User: What is the target?

Expert: It is an insect (Endopterygota) homolog of cytochrome c oxidase assembly factor 6.

Target sequence: MSFPSKEERLNCWGSRDKYWKCLDSKSETECKELRKQYEKFCSPQWVKHFDRKREYLKFKEKIEQEGDKSTINSPDDETNHQSKDIV

User: Where does the binder sit?

Expert: On a mostly helical surface that includes the target's Arg9 and the stretch from Gln45 to Ile63. The binder, a 94-residue minibinder, meets it with two helices.

Starting binder: QKKKISKDLLKEALKLLKQIKQDKKEIKKNYKKVLKKAEKLGESIEDVDDLKEIIIDYQEIFKELVKTAYKALKKAGDEEAIEILEKFLDQIRQ

Folding the sequences together gives this model.
């Protein structure tokens, strides 16, 4: 089969999503079976692209999380959130 | 001493932009080879559509990353970092 069917695309993108969700809380070693499924259903070109895209999405998430934090903390530089009149 | 915010953001953004550009360059080379082969054989090759979709998505995330980095650096008020990003983008256009 040289062109992806709708089912093949659902399998590739679905396995990618499961792998990405695993990586959100576990190590690559712990997620290796999901990585195998992801590589099984997606072409190597899609795997390379989606791996890079995840790096981008994690960077964006980090920036937006830091941009929205509510207060500045730190007696000592960024430590703590609990100082008093620090709002 | 710990000013990790905007300078670290800039470093990470530039690294990722370089990687995305390199990945796109490599896939474009593959796309050209596949296209040339398809023309020579007089056939449509469906891998062409997948490669094209990937190239378009690399272009999209490159643009979005630039926008995200600018927004964050402007919010931080780091004009020096903004200048560095702009210089990098100019070099890439050449």
């Amino acid at each position: 089969m040289s062109f992806p069917s709708k089912e093949e695309r659902l399998n590739c993108w679905g396995s990618r999503d499961k792998y990405w969700k695993c990586l959100d809380s576990k190590s690559e070693t712990e997620c290796k079976e999901l990585r195998k499924q992801y590589e099984k259903f997606c072409s190597p070109q899609w795997v390379k692209h989606f791996d890079r895209k995840r790096e981008y999405l994690k960077f964006k998430e980090k920036i937006e999380q830091e941009g929205d934090k509510s207060t500045i903390n730190s007696p000592d530089d960024e430590t703590n959130h609990q100082s008093k009149d620090i709002v | 001493q710990k000013k990790k915010i905007s300078k670290d953001l800039l470093k990470e953004a530039l690294k990722l932009l370089k990687q995305i550009k390199q990945d796109k360059k490599e896939i474009k080379k593959n796309y050209k080879k596949v296209l040339k082969k398809a023309e020579k054989l007089g056939e449509s090759i469906e891998d062409v559509d997948d490669l094209k979709e990937i190239i378009i998505d690399y272009q999209e995330i490159f643009k979005e990353l630039v926008k995200t980095a600018y927004k964050a650096l402007k919010k931080a008020g780091d004009e020096e970092a903004i200048e560095i990003l702009e210089k990098f983008l100019d070099q890439i256009r050449q």

All structures and outcomes here are a model's predictions, plausible but untested by experiment. Each trial makes replacements in the working design, the best binder so far.

User: Would E12Q/Q19S hurt how this binder sticks to the target?

Expert: Yes, it's predicted to hurt. On the first helix, Gln12 still touches target Phe59 but lacks glutamate's salt bridge to Lys62. The shorter Ser19 loses the hydrogen bond to target Arg52, and binder Ile20 also leaves that arginine.

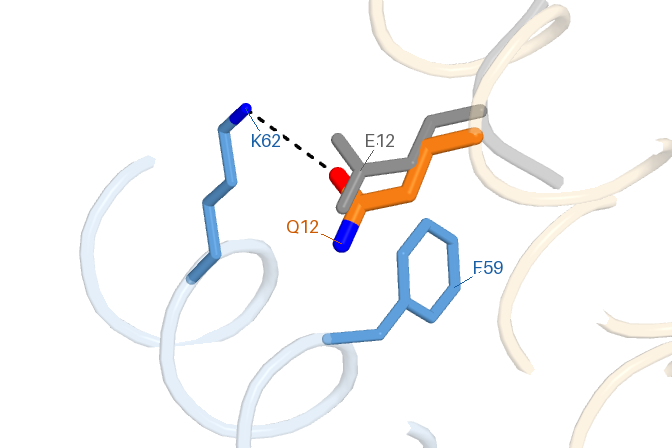
E12Q near target Phe59 and Lys62, with the old side chain gray, the new one orange and target residues blue. Only one of the repeated predictions is pictured each time, with dashes for its possible hydrogen bonds; the description keeps to bonds found in a majority of the models.

User: What happens to binding if we go with E12Q/E26K?

Expert: Nothing really; predicted binding is roughly unchanged, and the working design stays. The salt bridges to target Lys62 and Lys48 both vanish, so they seem dispensable here.

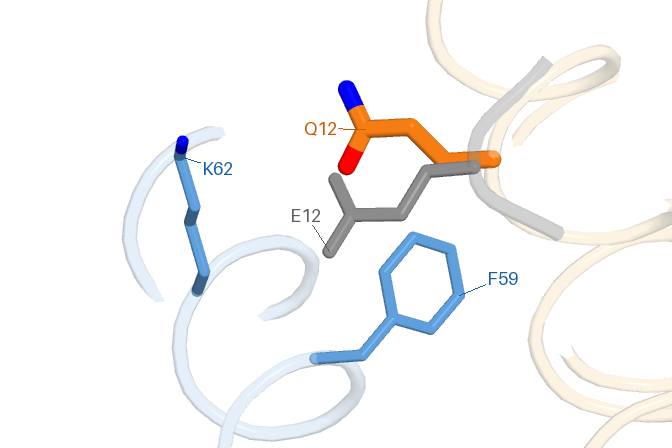
E12Q beside target Phe59 and Lys62.

User: True or false: E46M/D50Q/I61R would boost affinity.

Expert: False; predicted affinity drops sharply. Binder positions 46 and 50 only graze the target before and after. Arg61, on the second helix, adds a hydrogen bond to target His49 but brings positive charge beside Lys53, which may be costly. The binder shifts, and its Gln19 and Ile20 lose contacts with target Arg52.

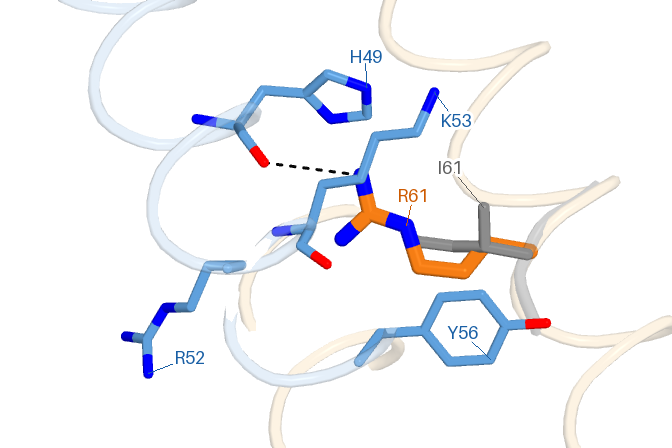
I61R among target His49, Arg52, Lys53 and Tyr56, with the old binder overlaid on the new pose.

User: Would L9W/A13Y/L51Q hurt?

Expert: Yes, binding is expected to weaken. Trp9 keeps target Ile63 but loses Phe59, Tyr13 touches both, and Gln51 stays against target Gln45. The binder repositions, perhaps to fit the larger rings, and its Leu16 leaves target Glu55.

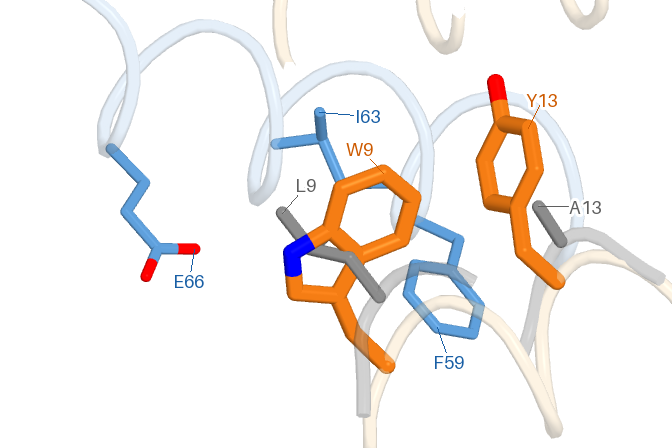
L9W/A13Y near target Phe59, Ile63 and Glu66, with the old binder overlaid on the new pose.

User: What happens with L16M/I54V?

Expert: Predicted binding gets much weaker. Met16 trades target Glu55 for Tyr56, while the smaller Val54 keeps Trp46 and His49 but no longer reaches Gln45. Binder Leu9 also loses target Phe59, so these conservative replacements may loosen a close fit.

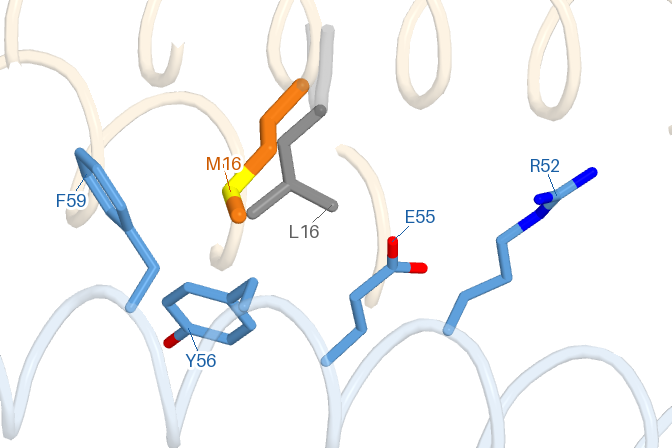
L16M amid target Arg52, Glu55, Tyr56 and Phe59.

User: True or false: D23Y/Y58L/I61V would boost affinity.

Expert: False; modelled affinity goes down. Tyr23 hydrogen-bonds to the backbone of target His49 but gives up the salt bridge to Arg52. Leu58 loses that arginine too, while Val61 keeps its neighbours. The pose changes, possibly because Arg52 is less well held.

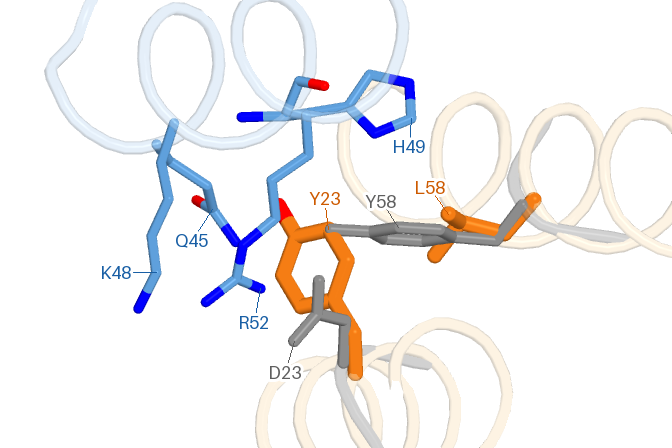
D23Y/Y58L near target Gln45, Lys48, His49 and Arg52, with the old binder overlaid on the new pose.

User: Would E12R/Y58F/A72E hurt?

Expert: Yes, it's predicted to hurt badly. Arg12 puts a like charge beside target Lys62, Phe58 loses Arg52, and Glu72 settles against hydrophobic Ile63. Since removing the Lys62 bridge was tolerated, repulsion or the other replacements are likelier causes.

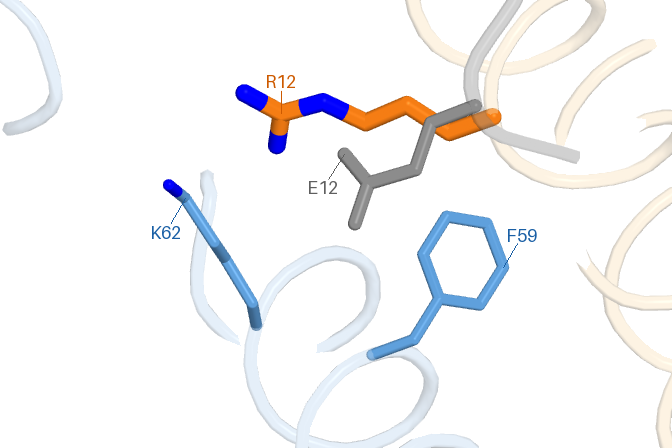
E12R next to target Phe59 and Lys62.

User: What happens with D49E/T68M?

Expert: Predicted binding improves, and this becomes the working design. Binder position 49 has no lasting contact either way. Thr68 touched target Ile63, whereas the longer Met68 lies against Tyr56 and Lys60. That nonpolar packing probably helps, though it isn't tried alone.

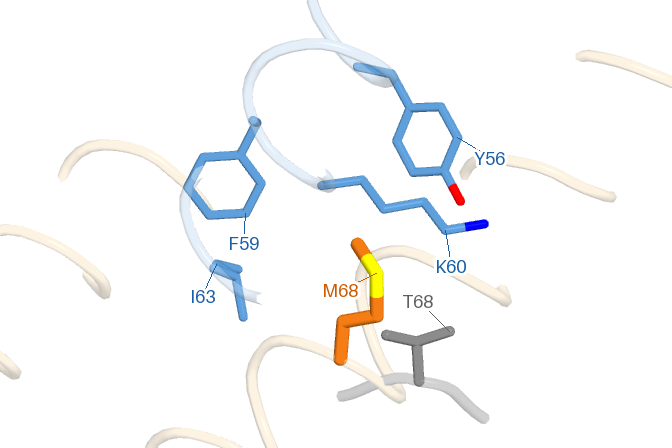
T68M among target Tyr56, Phe59, Lys60 and Ile63.

User: True or false: K2W/L65W would boost affinity.

Expert: False; predicted affinity falls steeply, and no reliable bound arrangement emerges. Binder Lys2 had no stable contact, but Leu65 nestled against target Tyr56 and Phe59, where tryptophan may be too bulky.

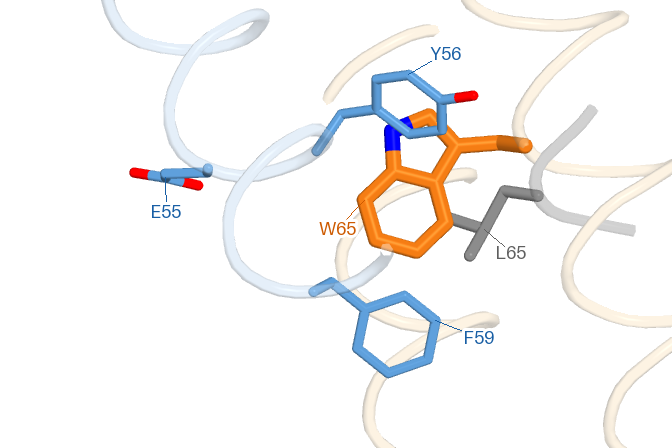
L65W near target Glu55, Tyr56 and Phe59.

User: Would K2W/D23L/L65H hurt?

Expert: Yes, severely in the model, which again cannot place the binder with confidence. Leu23 cannot form the salt bridge to target Arg52, and His65 is a polar ring replacing a hydrophobic contact. Both this trial and the previous one include Trp2, so position 65 can't take sole blame.

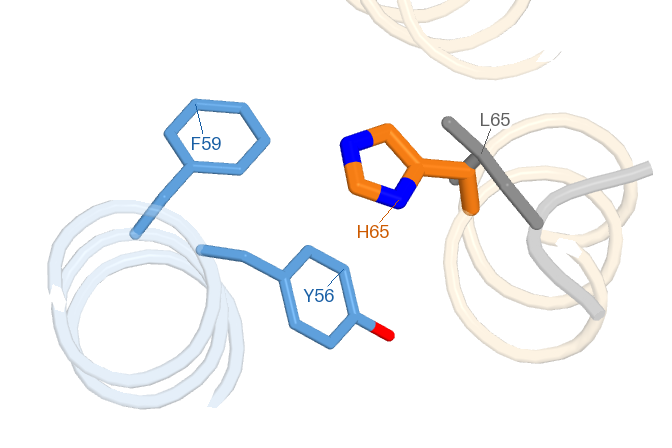
L65H beside target Tyr56 and Phe59.

User: What happens with K2D/L9F/I54R?

Expert: Binding is computed to be far weaker. Asp2 stays clear of the target, and Phe9 touches only target Ile63. Arg54 keeps isoleucine's neighbours, target Gln45, Trp46 and His49, but charge may suit that patch poorly. Binder Asp50 also loses a salt bridge to target Arg9 that the working design has.

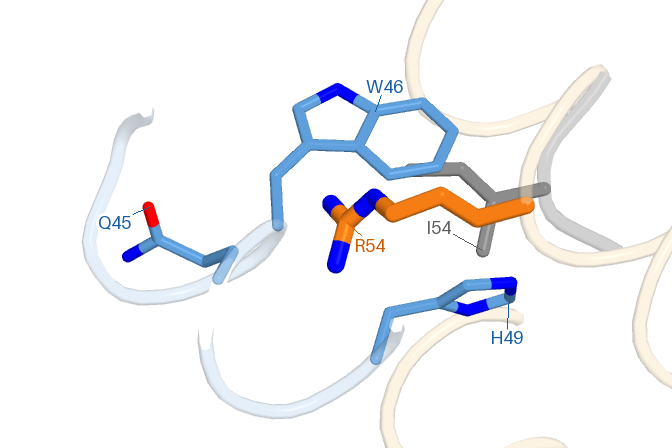
I54R against target Gln45, Trp46 and His49, with the old binder overlaid on the new pose.

User: True or false: I61M/A72K/R93G would boost affinity.

Expert: True, predicted affinity goes up, making this the working design. Met61 keeps target Lys53 and Tyr56 and also reaches Arg52. Lys72 rests on target Ile63, which alanine only brushed, while loop position 93 stays out of contact. Extra reach plausibly helps, but the credit can't be divided.

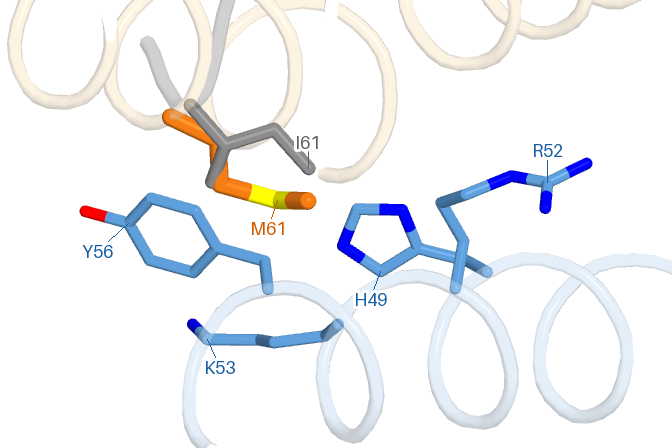
I61M among target His49, Arg52, Lys53 and Tyr56.

User: Would D23V/M61F hurt?

Expert: Yes, a large loss is predicted, with no trustworthy pose. Val23 removes the charge pairing with target Arg52, and rigid Phe61 may not fit where methionine could bend.

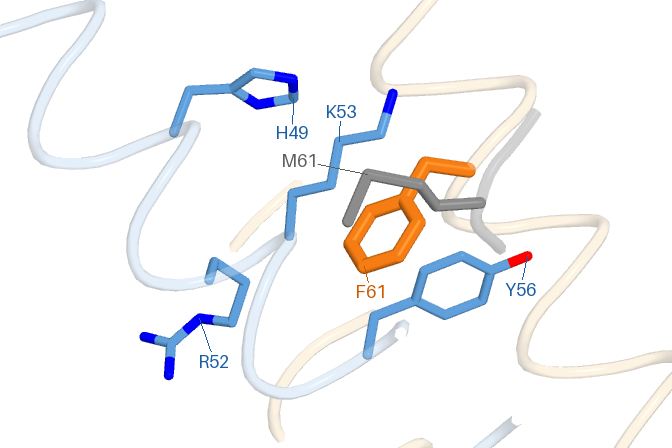
M61F near target His49, Arg52, Lys53 and Tyr56, with the variant overlaid on the earlier design's pose.

User: What happens with D23A/Y58I?

Expert: Predicted binding gets weaker. Ala23 touches target Arg52 without a salt bridge, and Ile58 scarcely reaches His49 or Arg52. Binder Gln19 and Glu26 lose their partners too, suggesting that the network around the arginine loosens.

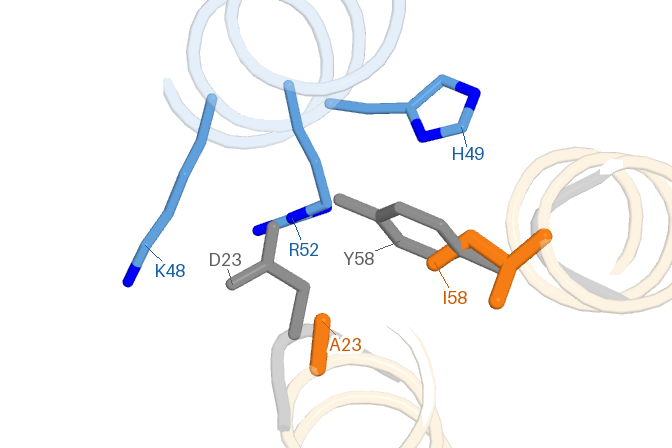
D23A/Y58I near target Lys48, His49 and Arg52.

User: True or false: E12D/Q19G/D50S would boost affinity.

Expert: False; predicted affinity stays about level, so the working design remains. Asp12 loses target Lys62, Gly19 loses the hydrogen bond to Arg52, and Ser50 loses Arg9 while still hydrogen-bonding to Trp46. These lost links seem optional, so the contacts don't fully explain the earlier setback with E12Q/Q19S.

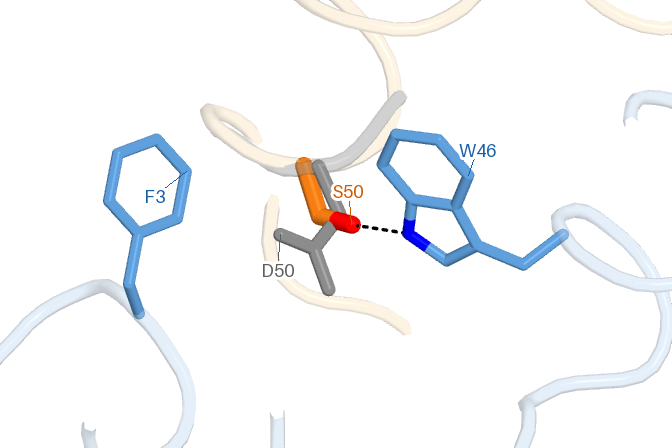
D50S near target Phe3 and Trp46, with the old binder overlaid on the new pose.

User: Would E53W/M61L/L65I hurt?

Expert: Yes, it's expected to hurt greatly. Trp53 gives up the salt bridge to target Arg9 and only skims Trp46. Leu61 loses target Arg52, Ile65 loses Phe59, and the binder shifts. Side-chain shape seems to matter as well as hydrophobicity.

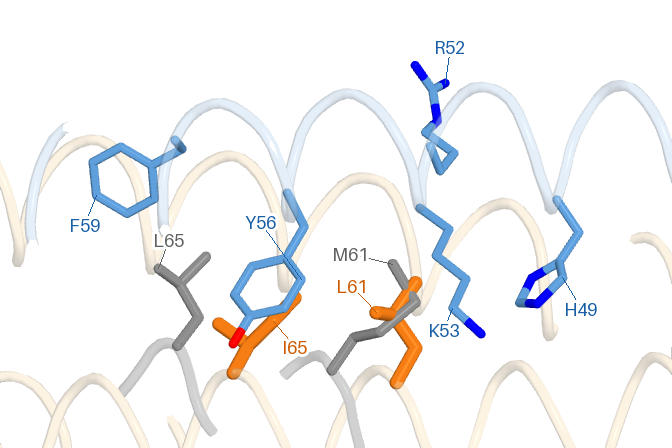
M61L/L65I among target His49, Arg52, Lys53, Tyr56 and Phe59.

User: Which design comes out best?

Expert: The one carrying D49E/I61M/T68M/A72K/R93G. It is predicted to bind better than the start, with a confidently modelled interface.

Final binder: QKKKISKDLLKEALKLLKQIKQDKKEIKKNYKKVLKKAEKLGESIEDVEDLKEIIIDYQEMFKELVKMAYKKLKKAGDEEAIEILEKFLDQIGQ

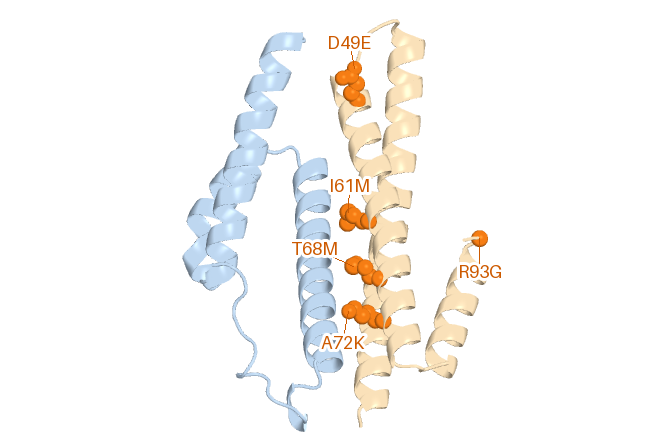
The final complex, with the target pale blue, the binder pale orange and side chains that differ from the start as orange spheres.

User: So what does this target want from a binder?

Expert: The predictions favor well-fitted nonpolar side chains along target Tyr56, Phe59 and Ile63: binder Leu9, Ala13, Leu16 and Leu65, flexible methionines at 61 and 68, and the long stem of Lys72. They also favor binder Ile54 against target Gln45, Trp46 and His49, and Asp23 and Tyr58 around target Arg52. The binder's acidic Glu53 and Asp57 pair with target Arg9 and Lys53, though Asp57 is never varied. Salt bridges from binder positions 12, 26 and 50 look more negotiable.

The predictions disfavor large rings at binder positions 9, 13, 53, 61 and 65, arginine at 12, 54 or 61, and giving up Asp23 or Tyr58. Since replacements always come in groups, each single-position preference remains an inference.